Reading a nanobody interface, swap by swap

The target is a bifunctional adenosylcobinamide kinase/adenosylcobinamide-phosphate guanylyltransferase from Kurthia, possibly one domain of it. The site is a mostly helical surface with adjoining loops, mixing charged and nonpolar side chains.

Target sequence: MHIVIGGAFNGKKTYVKQRIKSTWFDGELPTAPQTGNVVITNLEKIVAKNLQREEQQVALEIAEQLMVLDKQCAQLILIVTDISRGIVPVDPLERQLRDTCGRLYQVLFKEAATITRVWYGIAETIKKGDGWQ

Starting nanobody: QVQLQESGGGLVQAGSSLRLACAATGSLSNILNVGWYRQAPGKQRGMVAIILKDDNAYYADSVKGRFTISRDNAKNTVYLQMNSLKPEDTATYYCHAIGTKPPGGTVPFVRYWGQGTQVTVSS

Predicted starting complex, target first:
């Protein structure tokens, strides 16, 4: 399982598309078995479907499903938008979303083989391991 | 098929310890994650502890520091050591596993549940 992280509009999707041929899922998990290269984007939409539940449980259940997918896939790549910048939301649901995503990312970053940060099309390896390229 | 069998539940006083065991049998080659869930009357089933890749353990906030999950791969058994038990820990505890479905299935993974073991903590 490999993570590509950066802020919105930092070229994360383009970086991945240029390097690997893959099937893409936006804000959803696959509903059928996958054997090829898979990219998942917009994990926040997956979390948003599970608000009003216990945050740690939601985070771990999504992480479990991603670990199953990682074993099935040739390569699993997660594109993560860094949303930790700025003022803490006042809206309780927005705060819950931010907090649950934070818990999910802590698990995923620990379990990932590699982590790559992308800034304006420039990539930096944060966590080394077996590459996916 | 995978079968999960829990043991080690019972009635104990607050502050006591218990050790739950979950023995797994059947077609285990496709099992990825194992863990413990619990359900108190009138509440939704909640995660207690889970082992992900390489024995990385994760816990619900309510049990962190008191409960320890562990695995014995030679016995295909997962344990939950429960220390400093509280009346709030009273629940049915379920062993849980996730695995890949055999080829020909229409879903990416299968969840397996044990029948549950009762833990009752009296004040």
């Amino acid at each position: 399982m490999h993570i590509v992280i950066g802020g919105a509009f930092n070229g994360k999707k383009t970086y991945v598309k240029q390097r690997i041929k893959s099937t893409w899922f936006d804000g959803e998990l696959p509903t059928a078995p996958q054997t090829g290269n898979v990219v998942i984007t917009n994990l926040e939409k997956i979390v948003a479907k599970n608000l009003q539940r216990e945050e740690q449980q939601v985070a771990l259940e999504i992480a479990e499903q991603l670990m199953v997918l990682d074993k099935q896939c040739a390569q699993l790549i997660l594109i993560v938008t860094d949303i930790s910048r700025g003022i803490v939301p006042v809206d309780p649901l927005e705060r819950q979303l931010r907090d649950t995503c934070g818990r999910l990312y802590q698990v995923l970053f620990k379990e990932a083989a590699t982590i790559t940060r992308v800034w304006y099309g420039i990539a930096e390896t944060i966590k080394k391991g077996d590459g996916w390229q | 098929q995978v079968q999960l069998q829990e043991s080690g539940g019972g009635l104990v006083q607050a502050g006591s310890s218990l050790r739950l065991a979950c023995a797994a049998t059947g077609s285990l080659s496709n099992i990825l994650n194992v863990g413990w869930y619990r359900q108190a009357p009138g509440k939704q089933r909640g995660m207690v502890a889970i082992i992900l890749k390489d024995d990385n353990a994760y816990y619900a906030d309510s049990v962190k520091g008191r409960f320890t999950i562990s695995r014995d791969n030679a016995k295909n058994t997962v344990y939950l050591q429960m220390n400093s038990l509280k009346p709030e820990d009273t629940a049915t505890y379920y062993c849980h596993a996730i695995g890949t479905k055999p080829p020909g299935g229409t879903v990416p993974f299968v969840r397996y549940w044990g029948q549950g073991t009762q833990v009752t903590v009296s004040s």

Numbering runs sequentially along each chain, without an antibody scheme. All structures and binding effects here are computed, not measured. Each variant is compared with its parent, the best design so far. Residues belong to the nanobody unless marked as the target's.

Q: What does Pro108Gly/Phe109Trp do in CDR3?

A: It is predicted to impair binding severely. In the parent, Pro108 rests on target Thr31 and Ala32 and hydrogen-bonds through its backbone to target Gln72, while Phe109 lies against target Gln65 and Val68. The variant has no reliable pose. Glycine may loosen the loop, or tryptophan may be too bulky.

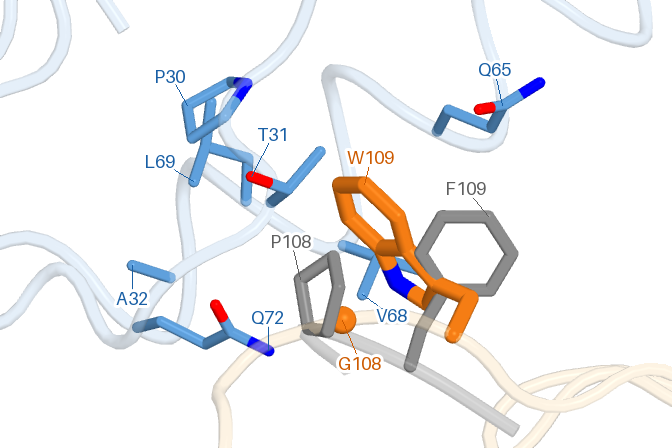
Pro108Gly/Phe109Trp near target Thr31, Ala32, Val68 and Gln72, with old side chains gray, new ones orange and target residues blue. The close-ups each come from a single predicted structure, whose polar contacts are dashed; a bond that most other predictions lack is treated as absent in the text.

Q: How does Tyr59Met fare in CDR2?

A: The swap is predicted to impair binding. Tyr59 hydrogen-bonds to target Gln56 through its backbone, which methionine could also do, so that contact does not explain why the placement becomes uncertain.

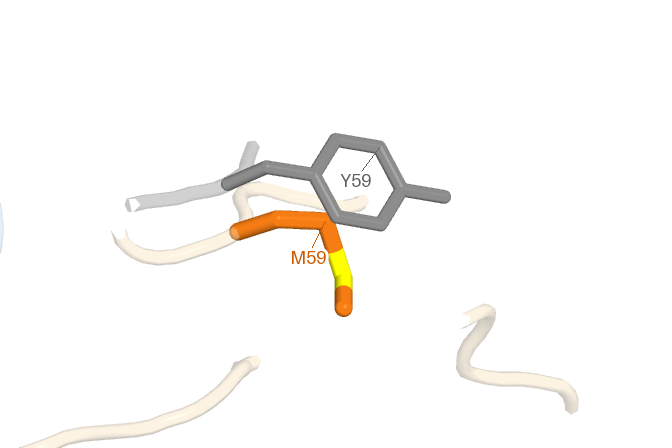
Tyr59Met, with no target residue close enough to draw.

Q: What about Ile50Lys/Thr100Tyr?

A: Predicted binding is greatly impaired. Ile50 in CDR2 grazes target Leu60 and Glu64, and Thr100 in CDR3 sits against target Gln72. No dependable pose emerges; a partly buried charge or an oversized ring could be responsible.

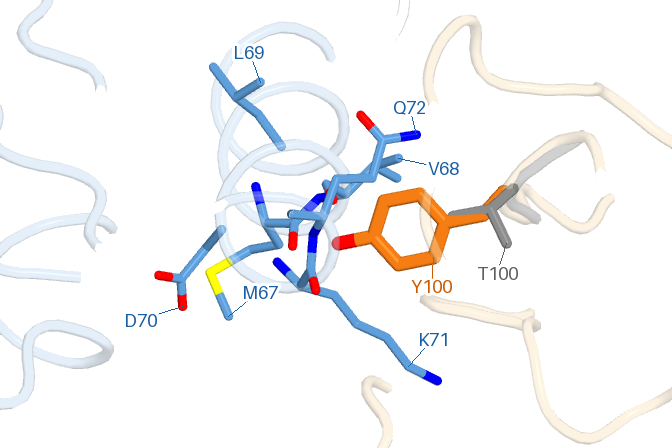
Thr100Tyr, laid onto the parent's pose, near target Val68, Lys71 and Gln72.

Q: What follows from Gly105Asp/Phe109Tyr in CDR3?

A: Together they are predicted to impair binding. Gly105 only brushes target Pro33, and Phe109 covers target Gln65 and Val68. Aspartate adds charge and restricts the backbone, while tyrosine adds just a hydroxyl, but without a trustworthy pose neither can be singled out.

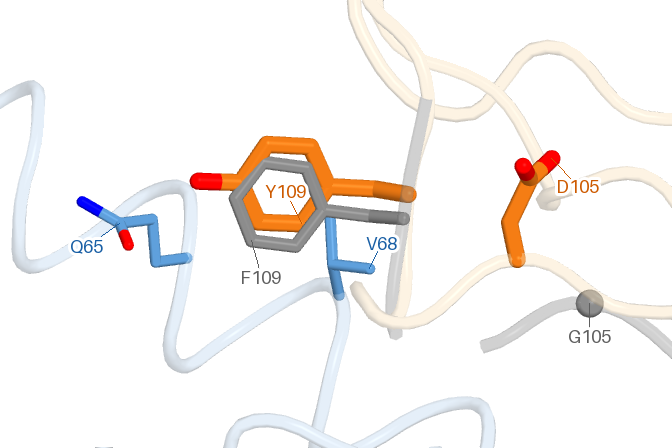
Gly105Asp/Phe109Tyr with target Gln65 and Val68.

Q: How does Asn33Ser/Ala57Thr compare?

A: This pair is predicted to improve binding and becomes the parent. In CDR1, Asn33 hardly reaches target Glu64, Met67 and Val68, whereas Ser33 hydrogen-bonds to that glutamate. In CDR2, Thr57 lightly touches target Lys110, where alanine had no steady contact. Leu32 also moves from target Lys71 to Met67. A small hydroxyl plausibly suits the acid, though the two swaps are not tested apart.

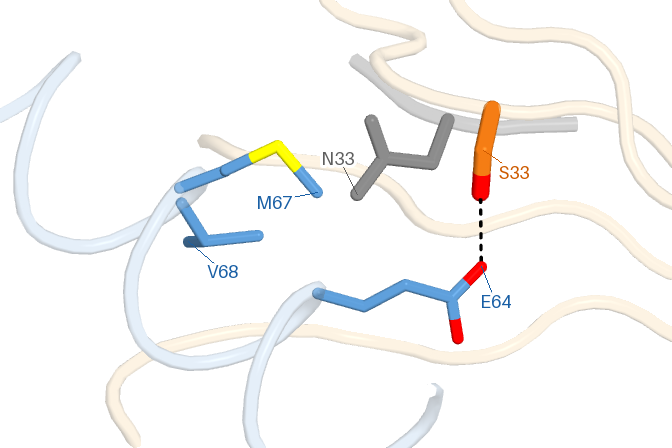
Asn33Ser beside target Glu64, Met67 and Val68.

Q: What happens with Ile98Met/Pro108Ile in CDR3?

A: The variant is predicted to impair binding. Met98 extends isoleucine's contact with target Glu64 to Gln65 and Val68, but Ile108 loses the backbone bond to target Gln72 and merely skims target Thr31 and Ala32. The pose shifts, taking Tyr58 off target Leu60. Wider contact at one position need not mean a better overall fit.

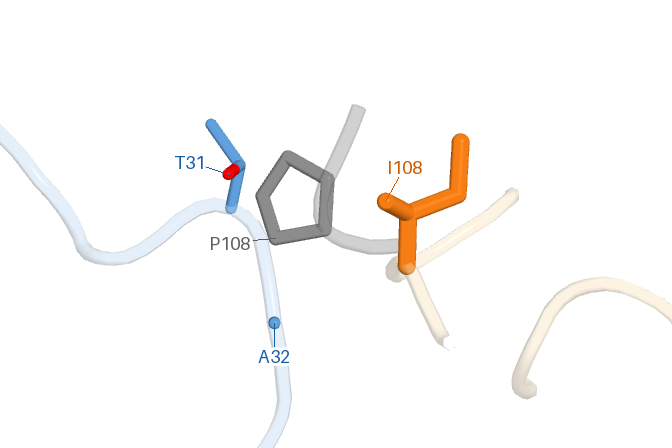
Pro108Ile near target Thr31 and Ala32, with the parent laid onto the new pose.

Q: And Tyr58Glu/Phe109Ile?

A: Binding is predicted to be badly impaired. Tyr58 in CDR2 covers target Leu60 and Val107 and hydrogen-bonds to target Glu111; Phe109 meets target Gln65 and Val68. The variant finds no convincing pose. Removing both rings while placing an acid near a glutamate is a likely cause.

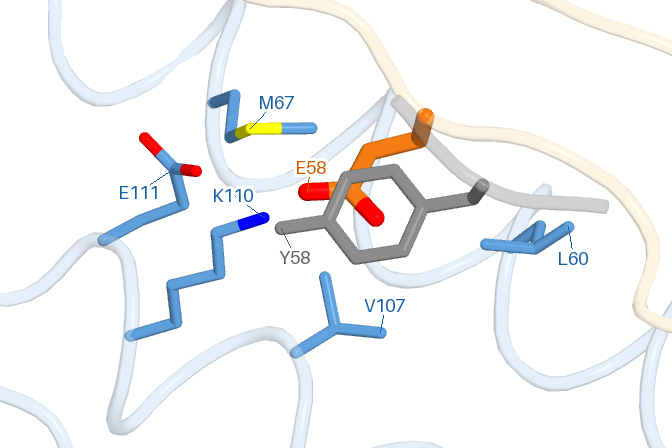
Tyr58Glu near target Leu60, Val107 and Glu111.

Q: What does Thr100Glu/Gly105Glu do in CDR3?

A: It is predicted to impair binding heavily, leaving the pose unresolved. In this parent, Thr100 lies against target Val68 and Lys71 and bonds through its backbone to target Gln72, while Gly105 grazes target Pro33. Despite the nearby lysine, long acids may be ill suited to these partly nonpolar surroundings.

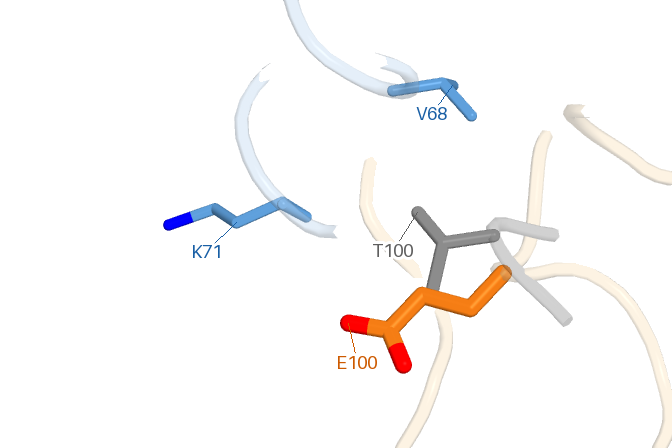
Thr100Glu, laid onto the parent's pose, near target Val68 and Lys71.

Q: How does Tyr59His/Pro108Glu fare?

A: Predicted binding is about unchanged, and the parent stays. His59 gives up tyrosine's faint touch on target Gln56, and Glu108 loses the backbone bond to target Gln72, only brushing target Thr31 and Ala32. The pose shifts, with framework Tyr37 gaining a hydrogen bond to target Glu64, which may compensate. Proline thus seems dispensable here.

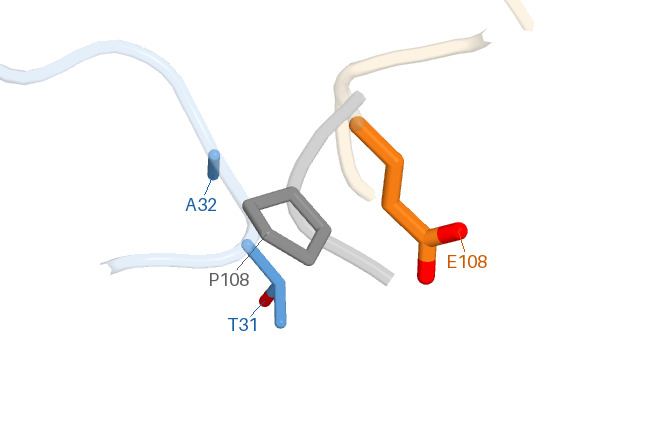
Pro108Glu near target Thr31 and Ala32, with the parent laid onto the new pose.

Q: What about Ile98Glu alone?

A: This single swap is predicted to impair binding sharply. Ile98 presses against target Glu64, and its replacement yields no reliable pose. Repulsion between the two acids is the natural inference.

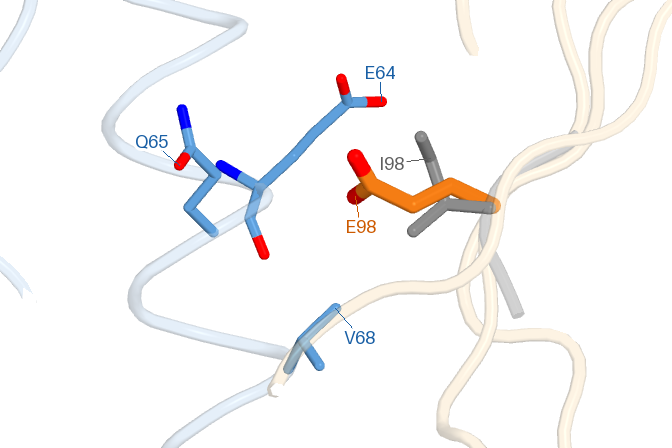
Ile98Glu, laid onto the parent's pose, near target Glu64, Gln65 and Val68.

Q: What does Leu52Met do in CDR2?

A: It makes little predicted difference and is not kept. Leucine contacts target Met67 and Glu111, while methionine contacts target Met67 and Val68. Asp54 gains a salt bridge to target Lys71, but Tyr58 leaves target Leu60, so gains and losses may cancel.

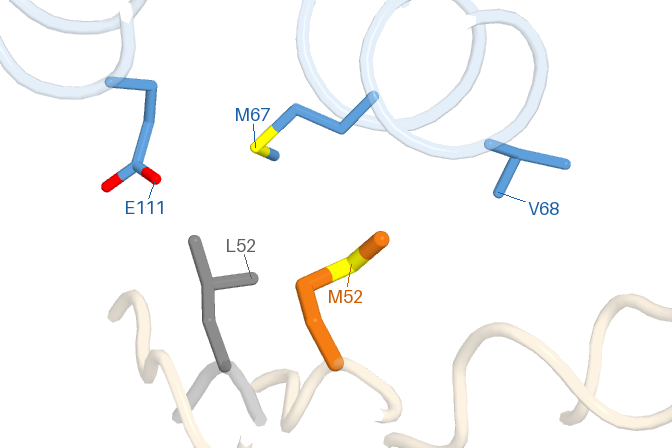
Leu52Met among target Met67, Val68 and Glu111.

Q: How does Asp54Ser in CDR2 compare?

A: It is predicted to improve binding greatly and gives the new parent. Asp54 sits close to the like charge of target Glu111, whereas Ser54 hydrogen-bonds to it. Turning repulsion into a bond probably explains the gain, which comes even though Tyr58 loses its bond to that glutamate and Thr100 its bond to target Gln72.

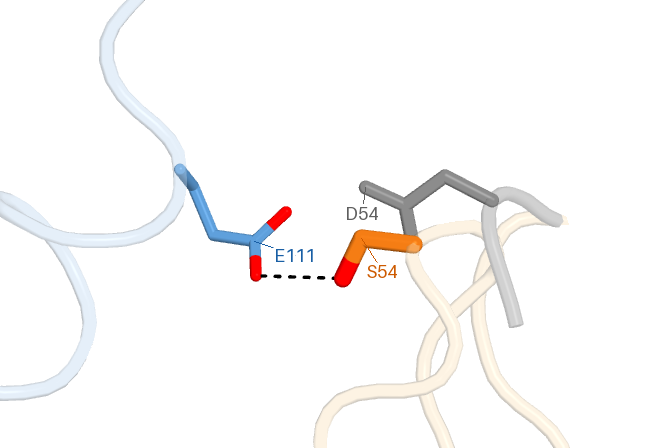
Asp54Ser beside target Glu111.

Q: What follows from Tyr58Lys/Gly99Ala?

A: A large impairment of binding is predicted, with no dependable pose. Tyr58 lies on target Leu60 and Val107, and Gly99 in CDR3 just touches target Val68. Lysine, like glutamate earlier, may be a poor cover for this nonpolar patch, though alanine's added methyl could also interfere.

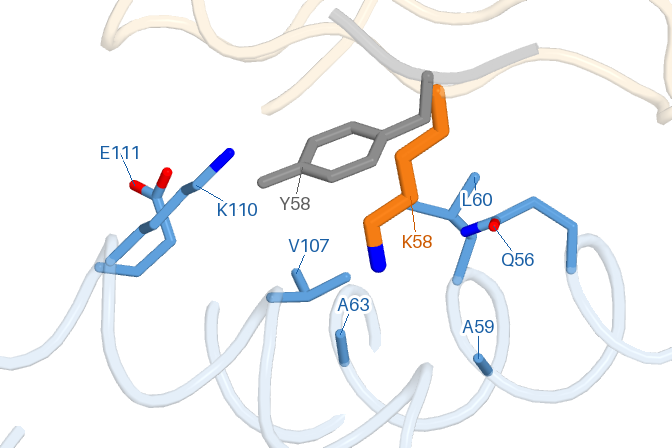
Tyr58Lys, laid onto the parent's pose, near target Leu60, Val107 and Glu111.

Q: What happens with Leu52Met/Lys101Val?

A: The pair is predicted to improve binding, and both swaps are carried forward. Met52 keeps leucine's contacts with target Met67 and Glu111 and adds target Ala63. In CDR3, Lys101 scarcely meets target Gln72, while Val101 settles against target Pro33, a nonpolar match. Tyr37 also gains a hydrogen bond to target Glu61. Leu52Met was neutral in an earlier parent, which hints at a role for valine without isolating it.

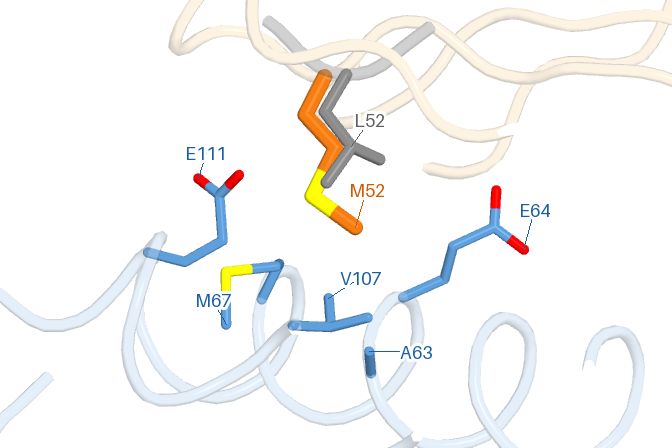
Leu52Met near target Ala63, Met67 and Glu111.

Q: And Leu32Ile in CDR1?

A: Predicted binding holds level, so the parent is retained. Both side chains lie against target Met67, Val68 and Lys71, suggesting that either branched hydrocarbon fits.

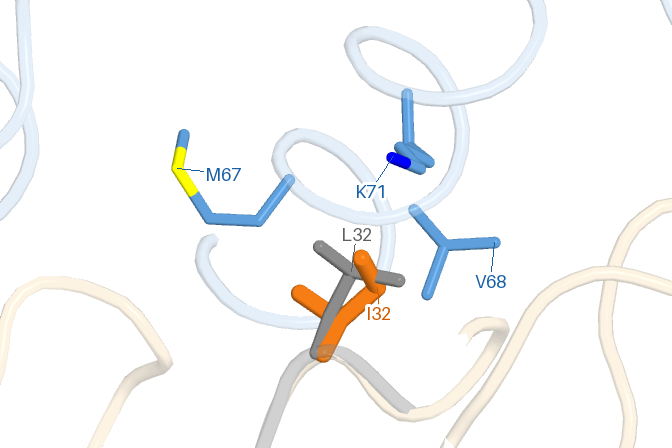
Leu32Ile against target Met67, Val68 and Lys71.

Q: How does Val101Gln/Phe109Tyr fare?

A: It is predicted to leave binding much the same and is not adopted. Gln101 trades valine's contact with target Pro33 for a light touch on target Gln72, so that contact appears optional. Tyr109 keeps phenylalanine's contacts with target Gln65 and Val68. This tolerance casts suspicion on aspartate in Gly105Asp/Phe109Tyr, although the parents differ.

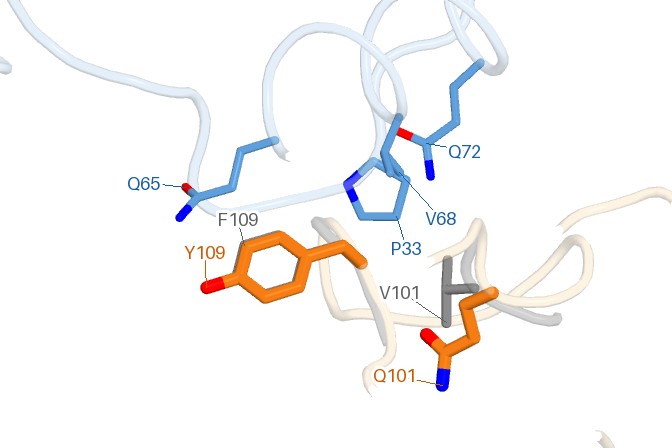
Val101Gln/Phe109Tyr near target Pro33, Gln65, Val68 and Gln72.

Q: What does Leu32His/Thr106Leu do?

A: It is predicted to impair binding. His32 keeps target Met67 and Val68 but loses target Lys71. In CDR3, Thr106 skims target Thr31, Ala32 and Pro33, while Leu106 skims only the first. A polar ring may suit position 32 less well than a branched hydrocarbon, but either swap could contribute.

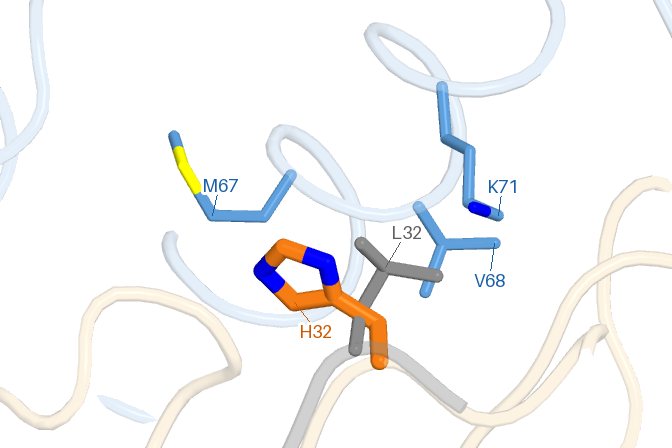
Leu32His near target Met67, Val68 and Lys71.

The best design carries Asn33Ser/Leu52Met/Asp54Ser/Ala57Thr/Lys101Val. It has a confidently modelled interface and is predicted to bind far better than the start.

Final nanobody: QVQLQESGGGLVQAGSSLRLACAATGSLSNILSVGWYRQAPGKQRGMVAIIMKSDNTYYADSVKGRFTISRDNAKNTVYLQMNSLKPEDTATYYCHAIGTVPPGGTVPFVRYWGQGTQVTVSS

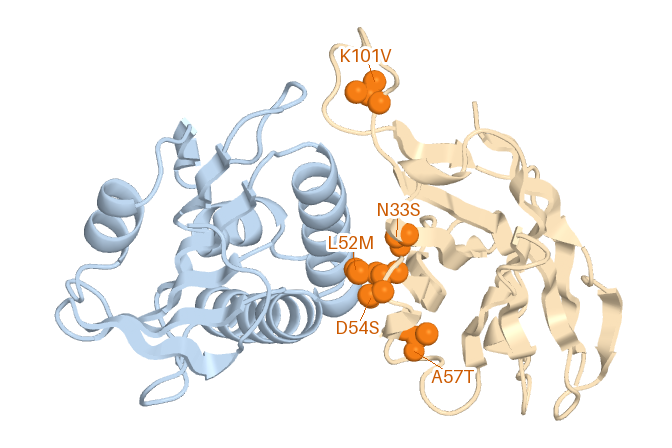
The final complex, with the target pale blue, the nanobody pale orange and side chains that differ from the start as orange spheres.

For this target, the predictions favor neutral hydrogen-bond donors facing its acids: most clearly Ser54 at target Glu111, alongside Asn56, and probably Ser33 at target Glu64. They favor nonpolar cover along its helices: leucine or isoleucine at 32, leucine or methionine at 52, and Ile98, around target Glu64, Met67 and Val68. Aromatic rings appear to suit position 58, over target Leu60 and Val107, and position 109, where phenylalanine or tyrosine meets target Gln65 and Val68. Positions 101 and 108 look more forgiving.

Above all, the predictions argue for avoiding acids at 54 and 98, next to target glutamates. With less certainty, since those swaps came in pairs, they also disfavor charges at 50, 58 and 105, and long or bulky replacements for Thr100.